# A nanobody against a bacterial nucleoside diphosphate kinase regulator

A tryptophan, set among other aromatic and aliphatic side chains, marks the binding site on this bacterial nucleoside diphosphate kinase regulator. Nearby runs a polar loop rich in serine. All structures and outcomes here are computed, and no affinity has been measured.

Target sequence: MIKRKIYITEKDKVKLRNLFGKTLGMSNNDLKSMKELLEEIERAEVMTDENIDETVITMNSTFVVEDINTHKEYDYTIVYPEFADSSKNKISILAPVGTALLGYKVGDIVEWSVPAGKRKFRIKEMLYQPEAAVKSLNKVK

Starting nanobody: QVQLVESGGGLVQVGGSLRLSCVVSGSTISLYDMGWYRQAPGKRREMVADIATLDRTIYAGSVKGRFTISRDNAKKTSYLQMNNVKPEDTGVYYCRLLDLPPYWGQGTQVTVSS

Backbone model:
């Protein structure tokens, strides 16, 4: 079994560390997923905006996840908390969905705990990655 | 296993007030986006109020200034305070906790009478 690699930009790493510093005053199991994400961020491969693969879920990326068994699809955008808006599927990085998915890429399969046990979700498609969009705008051709 | 149970619905006179509660079991709530939605007969379910992580709130235009969403993280409860209610506020009110997949309560009926 091969452990999945997680990728993050340096700017996102810095901002997320600052954010977690603000929220560590919260107690108990509320912080479990954030602590797990912080540990993953500390061991993540840090990339520049130019070098990060365009299929990696970065902050402000919009992507599709698919339940492998039901084939039901969900569109989400992972945002910093001040931009959260669930009516637009903008989910805070502090929410468990955000913490579970940041840094994975299209094609990855992640396990997710639901009331009926664990389900597997595939990261099916990147709809928008800010880093890729900037690179496209910089192209002369 | 996560469950959401709404309560506090019922009959309320036009211009009156009502407070809805949504108790969550099987999870904490502080890090989730939670919302209140409503559905009138024959209509689609619509967003009424949303409370995001760090308690940022968003309201539908039709309830702005009249309704307030809040939550008590220690009690794992979200609230919808409904003031100055109108006949168009009649419907089934649903609590939602946004996860993958989203969790919904069973709903509580609110009926505004003249």
């Amino acid at each position: 079994m091969i452990k999945r690699k997680i990728y993050i930009t340096e700017k996102d790493k810095v901002k997320l560390r600052n954010l977690f510093g603000k929220t560590l005053g919260m107690s108990n199991n509320d912080l479990k997923s954030m602590k797990e994400l912080l540990e993953e961020i500390e061991r993540a491969e840090v990339m520049t905006d130019e070098n990060i693969d365009e299929t990696v879920i970065t902050m402000n990326s919009t992507f599709v996840v698919e339940d492998i068994n039901t084939h039901k699809e969900y569109d989400y955008t992972i945002v910093y908390p001040e931009f959260a808006d669930s009516s637009k599927n903008k989910i805070s990085i502090l929410a468990p969905v955000g913490t579970a998915l940041l840094g994975y890429k299209v094609g990855d399969i992640v396990e997710w705990s639901v009331p009926a046990g664990k389900r597997k979700f595939r990261i099916k498609e990147m709809l928008y990655q800010p880093e890729a969009a900037v690179k496209s705008l910089n192209k002369v051709k | 296993q996560v469950q959401l149970v709404e309560s506090g619905g019922g009959l309320v006179q036009v211009g009156g007030s009502l407070r809805l509660s949504c108790v969550v079991s099987g999870s904490t709530i502080s890090l989730y986006d939670m919302g209140w939605y409503r559905q009138a007969p024959g209509k689609r379910r619509e967003m009424v109020a949303d409370i995001a992580t760090l308690d940022r709130t968003i309201y539908a235009g039709s309830v702005k200034g009249r309704f307030t969403i809040s939550r008590d993280n220690a009690k794992k409860t979200s609230y919808l305070q409904m003031n100055n209610v109108k006949p168009e506020d009649t419907g089934v009110y649903y609590c939602r906790l946004l996860d993958l997949p989203p969790y919904w309560g069973q709903g509580t009926q609110v009926t505004v009478s003249s």

Numbering is sequential along each chain and follows no antibody scheme. Edits are always in the nanobody, and each variant is compared with the current lead, initially the starting design.

## Contacts across the three CDRs

Thr53Ser trims a CDR2 threonine that hydrogen-bonds to and rests against target Ser92. The edit is predicted to be neutral and is not kept. Serine retains the bond and touches target Leu94, suggesting that the methyl group is dispensable.

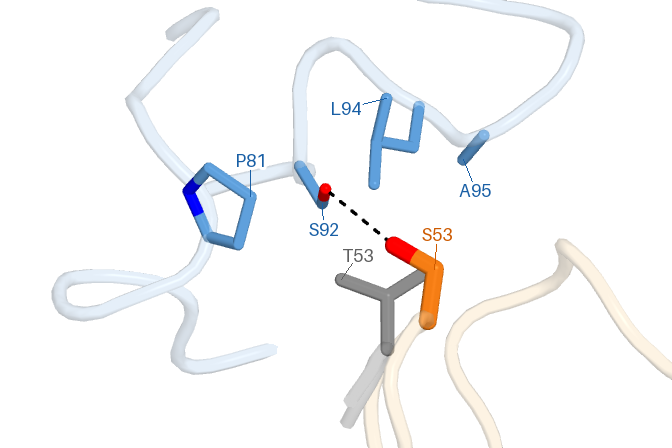
Thr53Ser near target Ser92 and Leu94, with the old side chain gray, the new one orange and target residues blue. These views use one predicted model apiece and draw its polar contacts as dashes; some don't hold up in repeat predictions, and the text doesn't count them.

Leu98Tyr/Leu100Tyr replaces two CDR3 leucines. Leu98 touches target Ser86 and Ile91, while Leu100 nestles among target Val65, Tyr74, Tyr76, Val97, Trp112 and Phe121. The pair is expected to reduce affinity sharply, and no reliable complex emerges. The larger rings may not fit, though neither can be blamed individually.

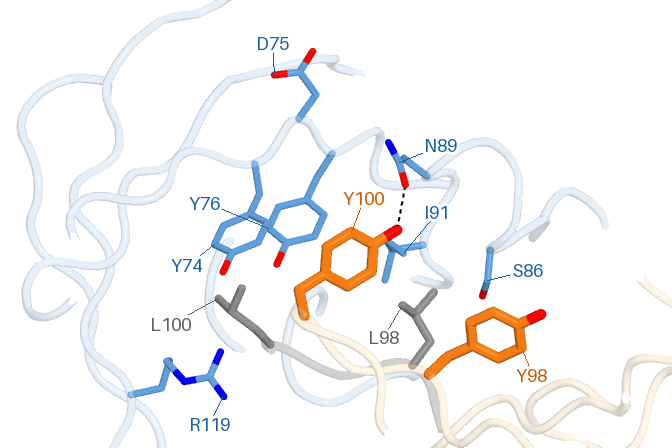
Leu98Tyr/Leu100Tyr with target Tyr74, Tyr76, Ser86 and Ile91.

Ser30Asn/Ile58Lys alters a CDR1 serine hydrogen-bonded to target Asp30 and a CDR2 isoleucine lying against target Asp85. This variant is expected to enhance affinity and becomes the current lead. Asn30 bonds to target Asn29, while Lys58 only grazes target Ala84 and Asp85. A positive charge plausibly suits this acidic neighborhood, but the two contributions cannot be separated.

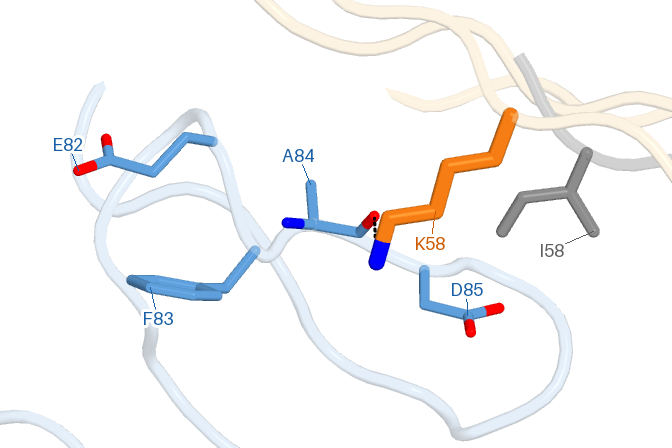
Ile58Lys beside target Glu82, Ala84 and Asp85.

## CDR2 and its neighboring surfaces

Thr53Trp/Leu54Ile changes adjacent residues. In the current lead, Thr53 contacts target Ser92, Leu94 and Ala95, and Leu54 contacts target Met26, Asp30, Pro81 and Leu94. The combination is predicted to be strongly deleterious. With no dependable pose, either added bulk or altered branching could be responsible.

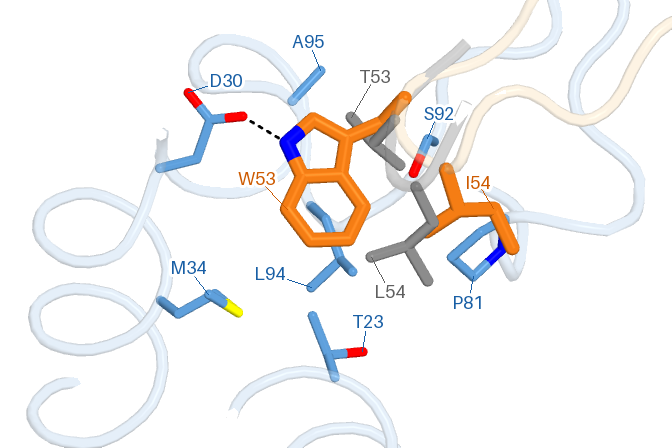
Thr53Trp/Leu54Ile near target Asp30, Pro81, Ser92 and Leu94.

Thr53Trp alone replaces the threonine bonded to target Ser92 and leaves Leu54 intact. A large loss of affinity is expected, again without a credible pose. Tryptophan therefore suffices to explain the previous result. Since serine is tolerated, this position probably needs something small, perhaps with a hydroxyl.

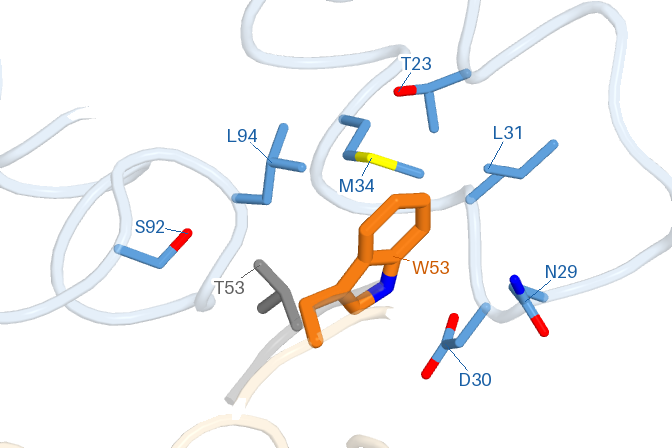
Thr53Trp near target Asp30, Ser92 and Leu94.

Asp50Ala removes a carboxylate that hydrogen-bonds to the backbone and side chain of target Ser86, but also sits near the negative target Asp85. The edit is predicted to be highly deleterious, leaving the binding mode uncertain. Those bonds apparently outweigh any repulsion.

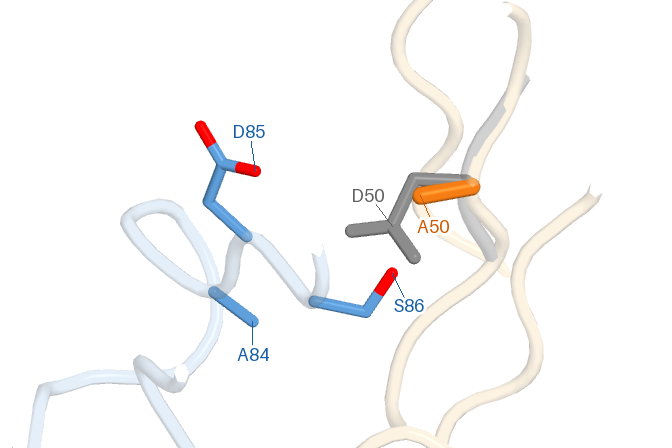
Asp50Ala laid onto the earlier design's pose, beside target Asp85 and Ser86.

## CDR3 and CDR1 around the aromatic patch and serine loop

Leu100Gly strips the side chain that meets target Tyr76, Val97, Trp112 and Phe121, from a residue whose backbone also bonds to Trp112. Affinity is expected to fall steeply, and the complex cannot be placed reliably. Glycine likely leaves a hydrophobic pocket empty and loosens the loop.

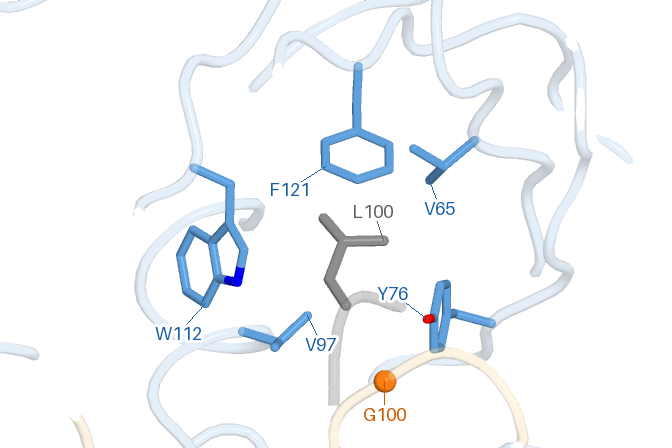
Leu100Gly laid onto the earlier design's pose, among target Tyr76, Val97, Trp112 and Phe121.

Asn30Ser/Asp33Trp restores the original serine in place of the asparagine touching target Asn29, and replaces an aspartate bonded to the backbone of target Ser92. The prediction is strongly deleterious, with no trustworthy pose. Because the starting design accommodates Ser30, the bulky tryptophan is the likelier cause, although it is not tested alone.

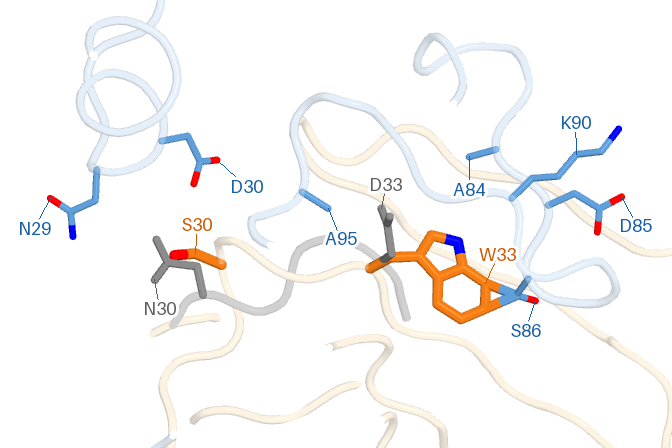
Asn30Ser/Asp33Trp with target Asn29, Asp30, Asp85 and Ser86.

Leu98Trp enlarges a leucine lying between target Tyr76, Ser86, Asn89 and Ile91. This is expected to reduce affinity. Tryptophan keeps those neighbors except Ser86, and nanobody Arg96 loses its hydrogen bond to target Asn89. The ring may be nudging the polar loop out of register.

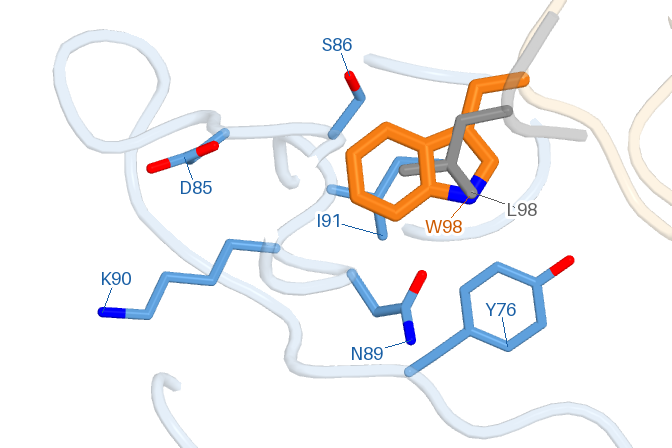
Leu98Trp among target Tyr76, Ser86, Asn89 and Ile91.

Gly26Ala/Gly35Leu adds side chains to glycines that merely brush target Pro115 and Ser86, respectively. Together they are predicted to be severely deleterious. Ala26 makes no lasting contact, while Leu35 presses on target Ser86 and nanobody Tyr37 loses its bonds to that serine. Crowding is a plausible cause, though Ala26 could also strain the backbone.

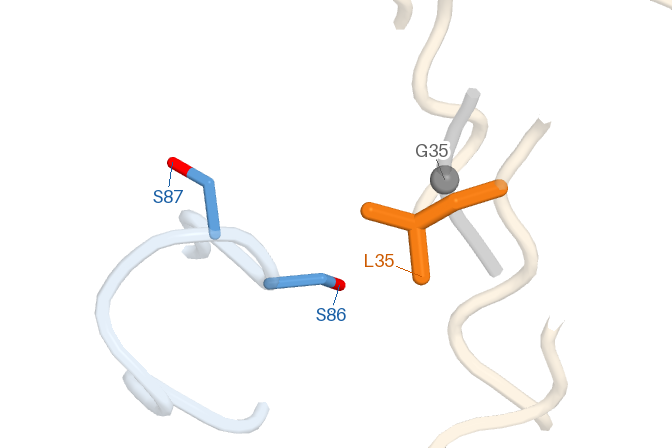
Gly35Leu beside target Ser86 and Ser87.

Leu98Gly/Pro102Gln removes the leucine next to target Tyr76 and Ile91, along with a proline resting on target Tyr74. The variant is expected to reduce affinity greatly and yields no convincing complex. Lost hydrophobic contact and a more flexible CDR3 could both contribute.

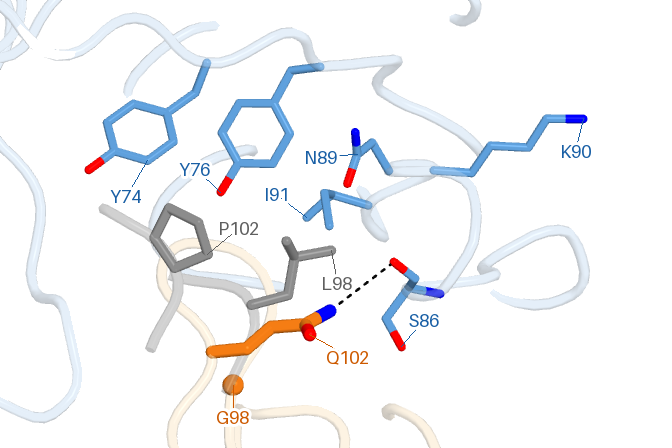
Leu98Gly/Pro102Gln with target Tyr74, Tyr76 and Ile91.

Asp99Trp replaces a residue that bonds to target Tyr76 through its backbone. The change is predicted to be neutral, so Asp99 stays. The bond survives, and the ring reaches target Pro96, Val97 and Trp112. Why this added contact brings no gain is unclear.

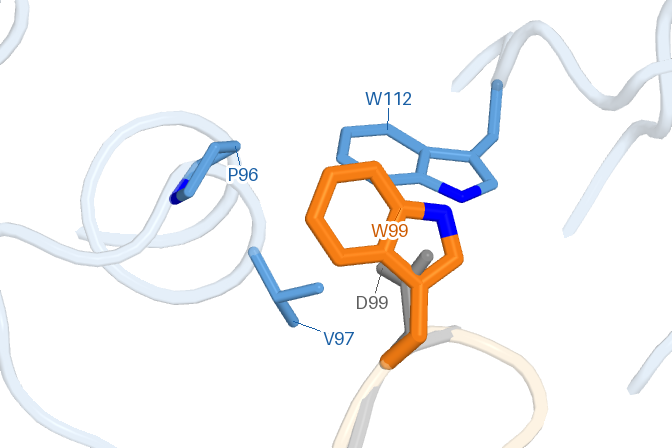
Asp99Trp against target Pro96, Val97 and Trp112.

## The acidic stretch and the residues facing it

Arg56His exchanges a CDR2 arginine lying against target Pro81 and Glu82. It is predicted to be beneficial and joins the current lead. Histidine touches the same residues, so local contacts do not explain the gain. Its compact ring may cost less to immobilize than a long, flexible arginine.

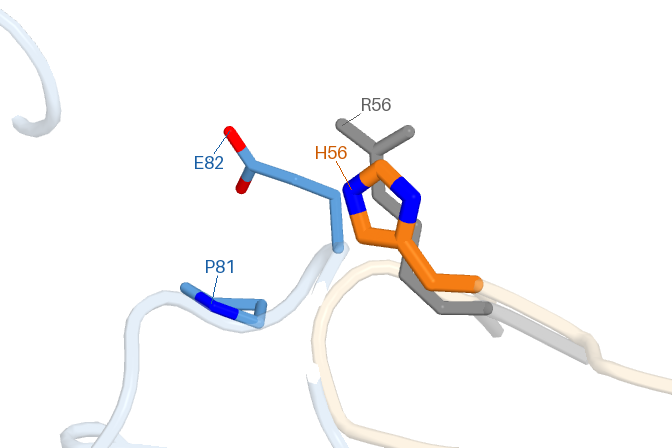
Arg56His beside target Pro81 and Glu82.

Asp33His replaces the aspartate that touches target Ile91 and bonds to the backbone of target Ser92. Enhanced affinity is expected, and the edit is carried forward. His33 instead meets target Ala84, Asp85 and Ser86, bonding to the Ser86 backbone. Nanobody Lys58 gains contact with target Phe83 but loses a salt bridge to Asp85. Removing negative charge near the acidic loop while adding a bond to it probably helps.

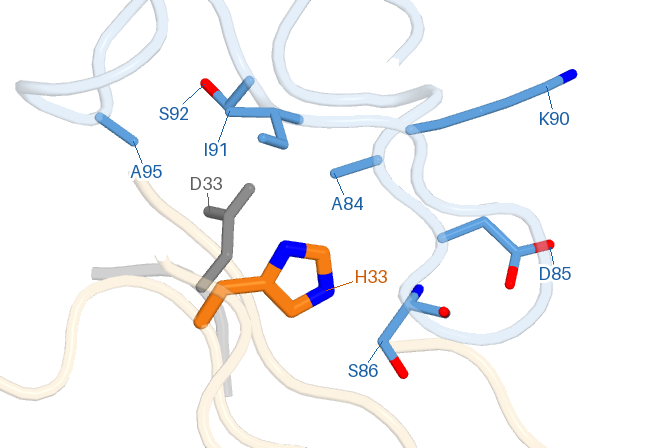
Asp33His with target Ala84, Asp85, Ser86 and Ser92.

Met34Ile alters a CDR1 residue with no persistent target contact. The predicted effect is neutral, and methionine is retained. Isoleucine also stays clear of the target, consistent with a hydrophobic side chain that mainly supports the nanobody's fold.

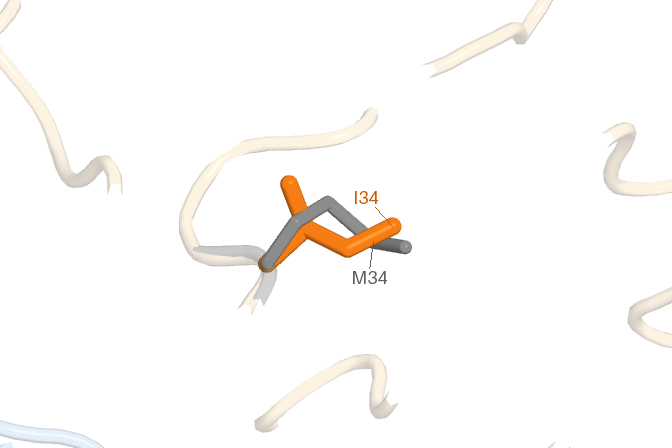
Met34Ile, with no target residue close enough to be drawn.

Asp50Arg reverses the charge of the residue bonded to target Ser86 and close to target Asp85. It is expected to reduce affinity drastically, and no reliable pose is found. Despite its complementary charge, arginine is probably too long and cannot accept hydrogen bonds as a carboxylate does.

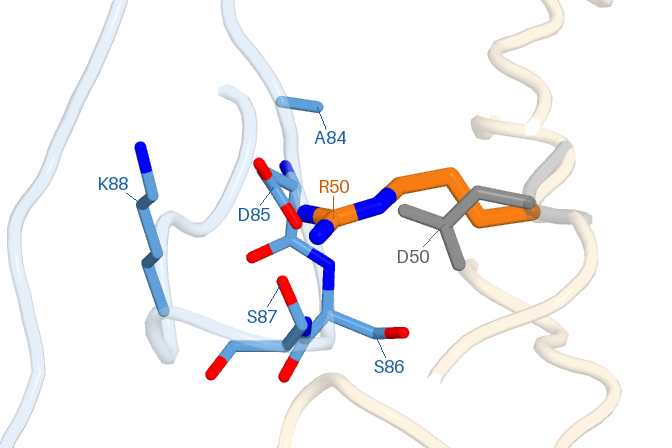
Asp50Arg laid onto the earlier design's pose, near target Asp85, Ser86 and Ser87.

Asp50Glu lengthens that same Ser86-binding side chain by one methylene. The edit is predicted to be deleterious. Glutamate still bonds to target Ser86, but now presses against target Asp85, and nanobody Tyr37 loses its bonds to the backbone of target Ser86 and Ser87. Taken with alanine and arginine, this suggests that both the carboxylate and its reach matter.

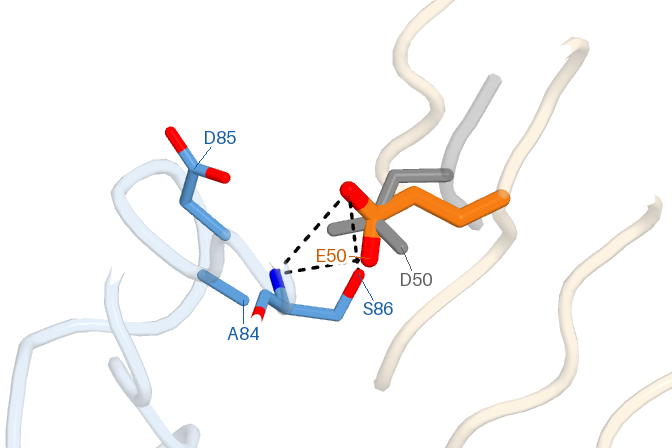
Asp50Glu beside target Asp85 and Ser86.

## The tip of CDR2

Leu54Asn puts an amide in place of the leucine touching target Met26, Pro81 and Leu94, whose backbone bonds to target Asp30. Affinity is expected to drop. Asparagine makes only faint contact with Met26, probably because a polar group is poorly suited to this largely hydrophobic patch.

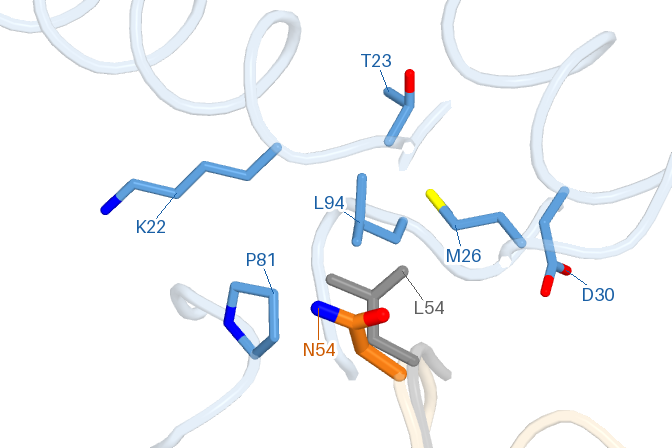
Leu54Asn near target Met26, Asp30, Pro81 and Leu94.

## What this target wants from a binder

The best design carries Ser30Asn/Asp33His/Arg56His/Ile58Lys and is expected to enhance affinity substantially over the start, with a confidently modelled interface.

Best design: QVQLVESGGGLVQVGGSLRLSCVVSGSTINLYHMGWYRQAPGKRREMVADIATLDHTKYAGSVKGRFTISRDNAKKTSYLQMNNVKPEDTGVYYCRLLDLPPYWGQGTQVTVSS

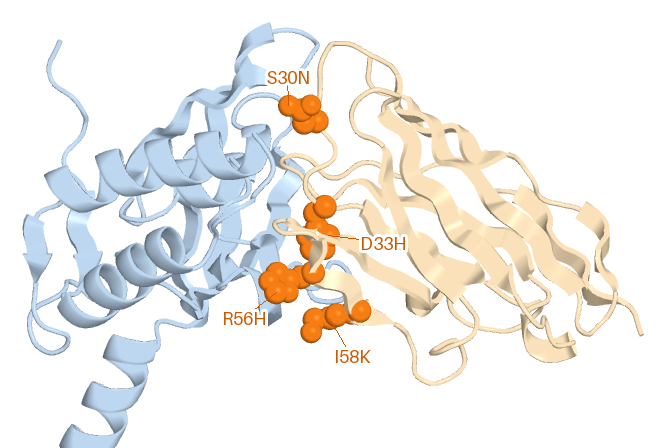
The whole final complex, with the target pale blue, the nanobody pale orange and side chains differing from the start as orange spheres.

The predictions favor leucines at the hydrophobic contacts: nanobody Leu100 in the pocket around target Trp112, Leu98 against target Ile91, and Leu54 between target Met26, Pro81 and Leu94.

They also favor precise hydrogen bonding around target Ser86, supplied by nanobody Asp50, His33, Tyr37 and Arg96. Aspartate is preferred at position 50 despite the nearby negative charge. Nanobody position 53 suits a small hydroxyl-bearing residue facing target Ser92, and position 56 prefers histidine to arginine. Asn30 and Lys58 are supported only as a pair.

The predictions argue against tryptophan at nanobody positions 53 and 98, glycine at 100, asparagine at 54, and probably bulk at 35. Added contact alone is no guide: on this surface, the modelled gains come with modest polar edits that leave the leucine anchors and the Ser86 network in place.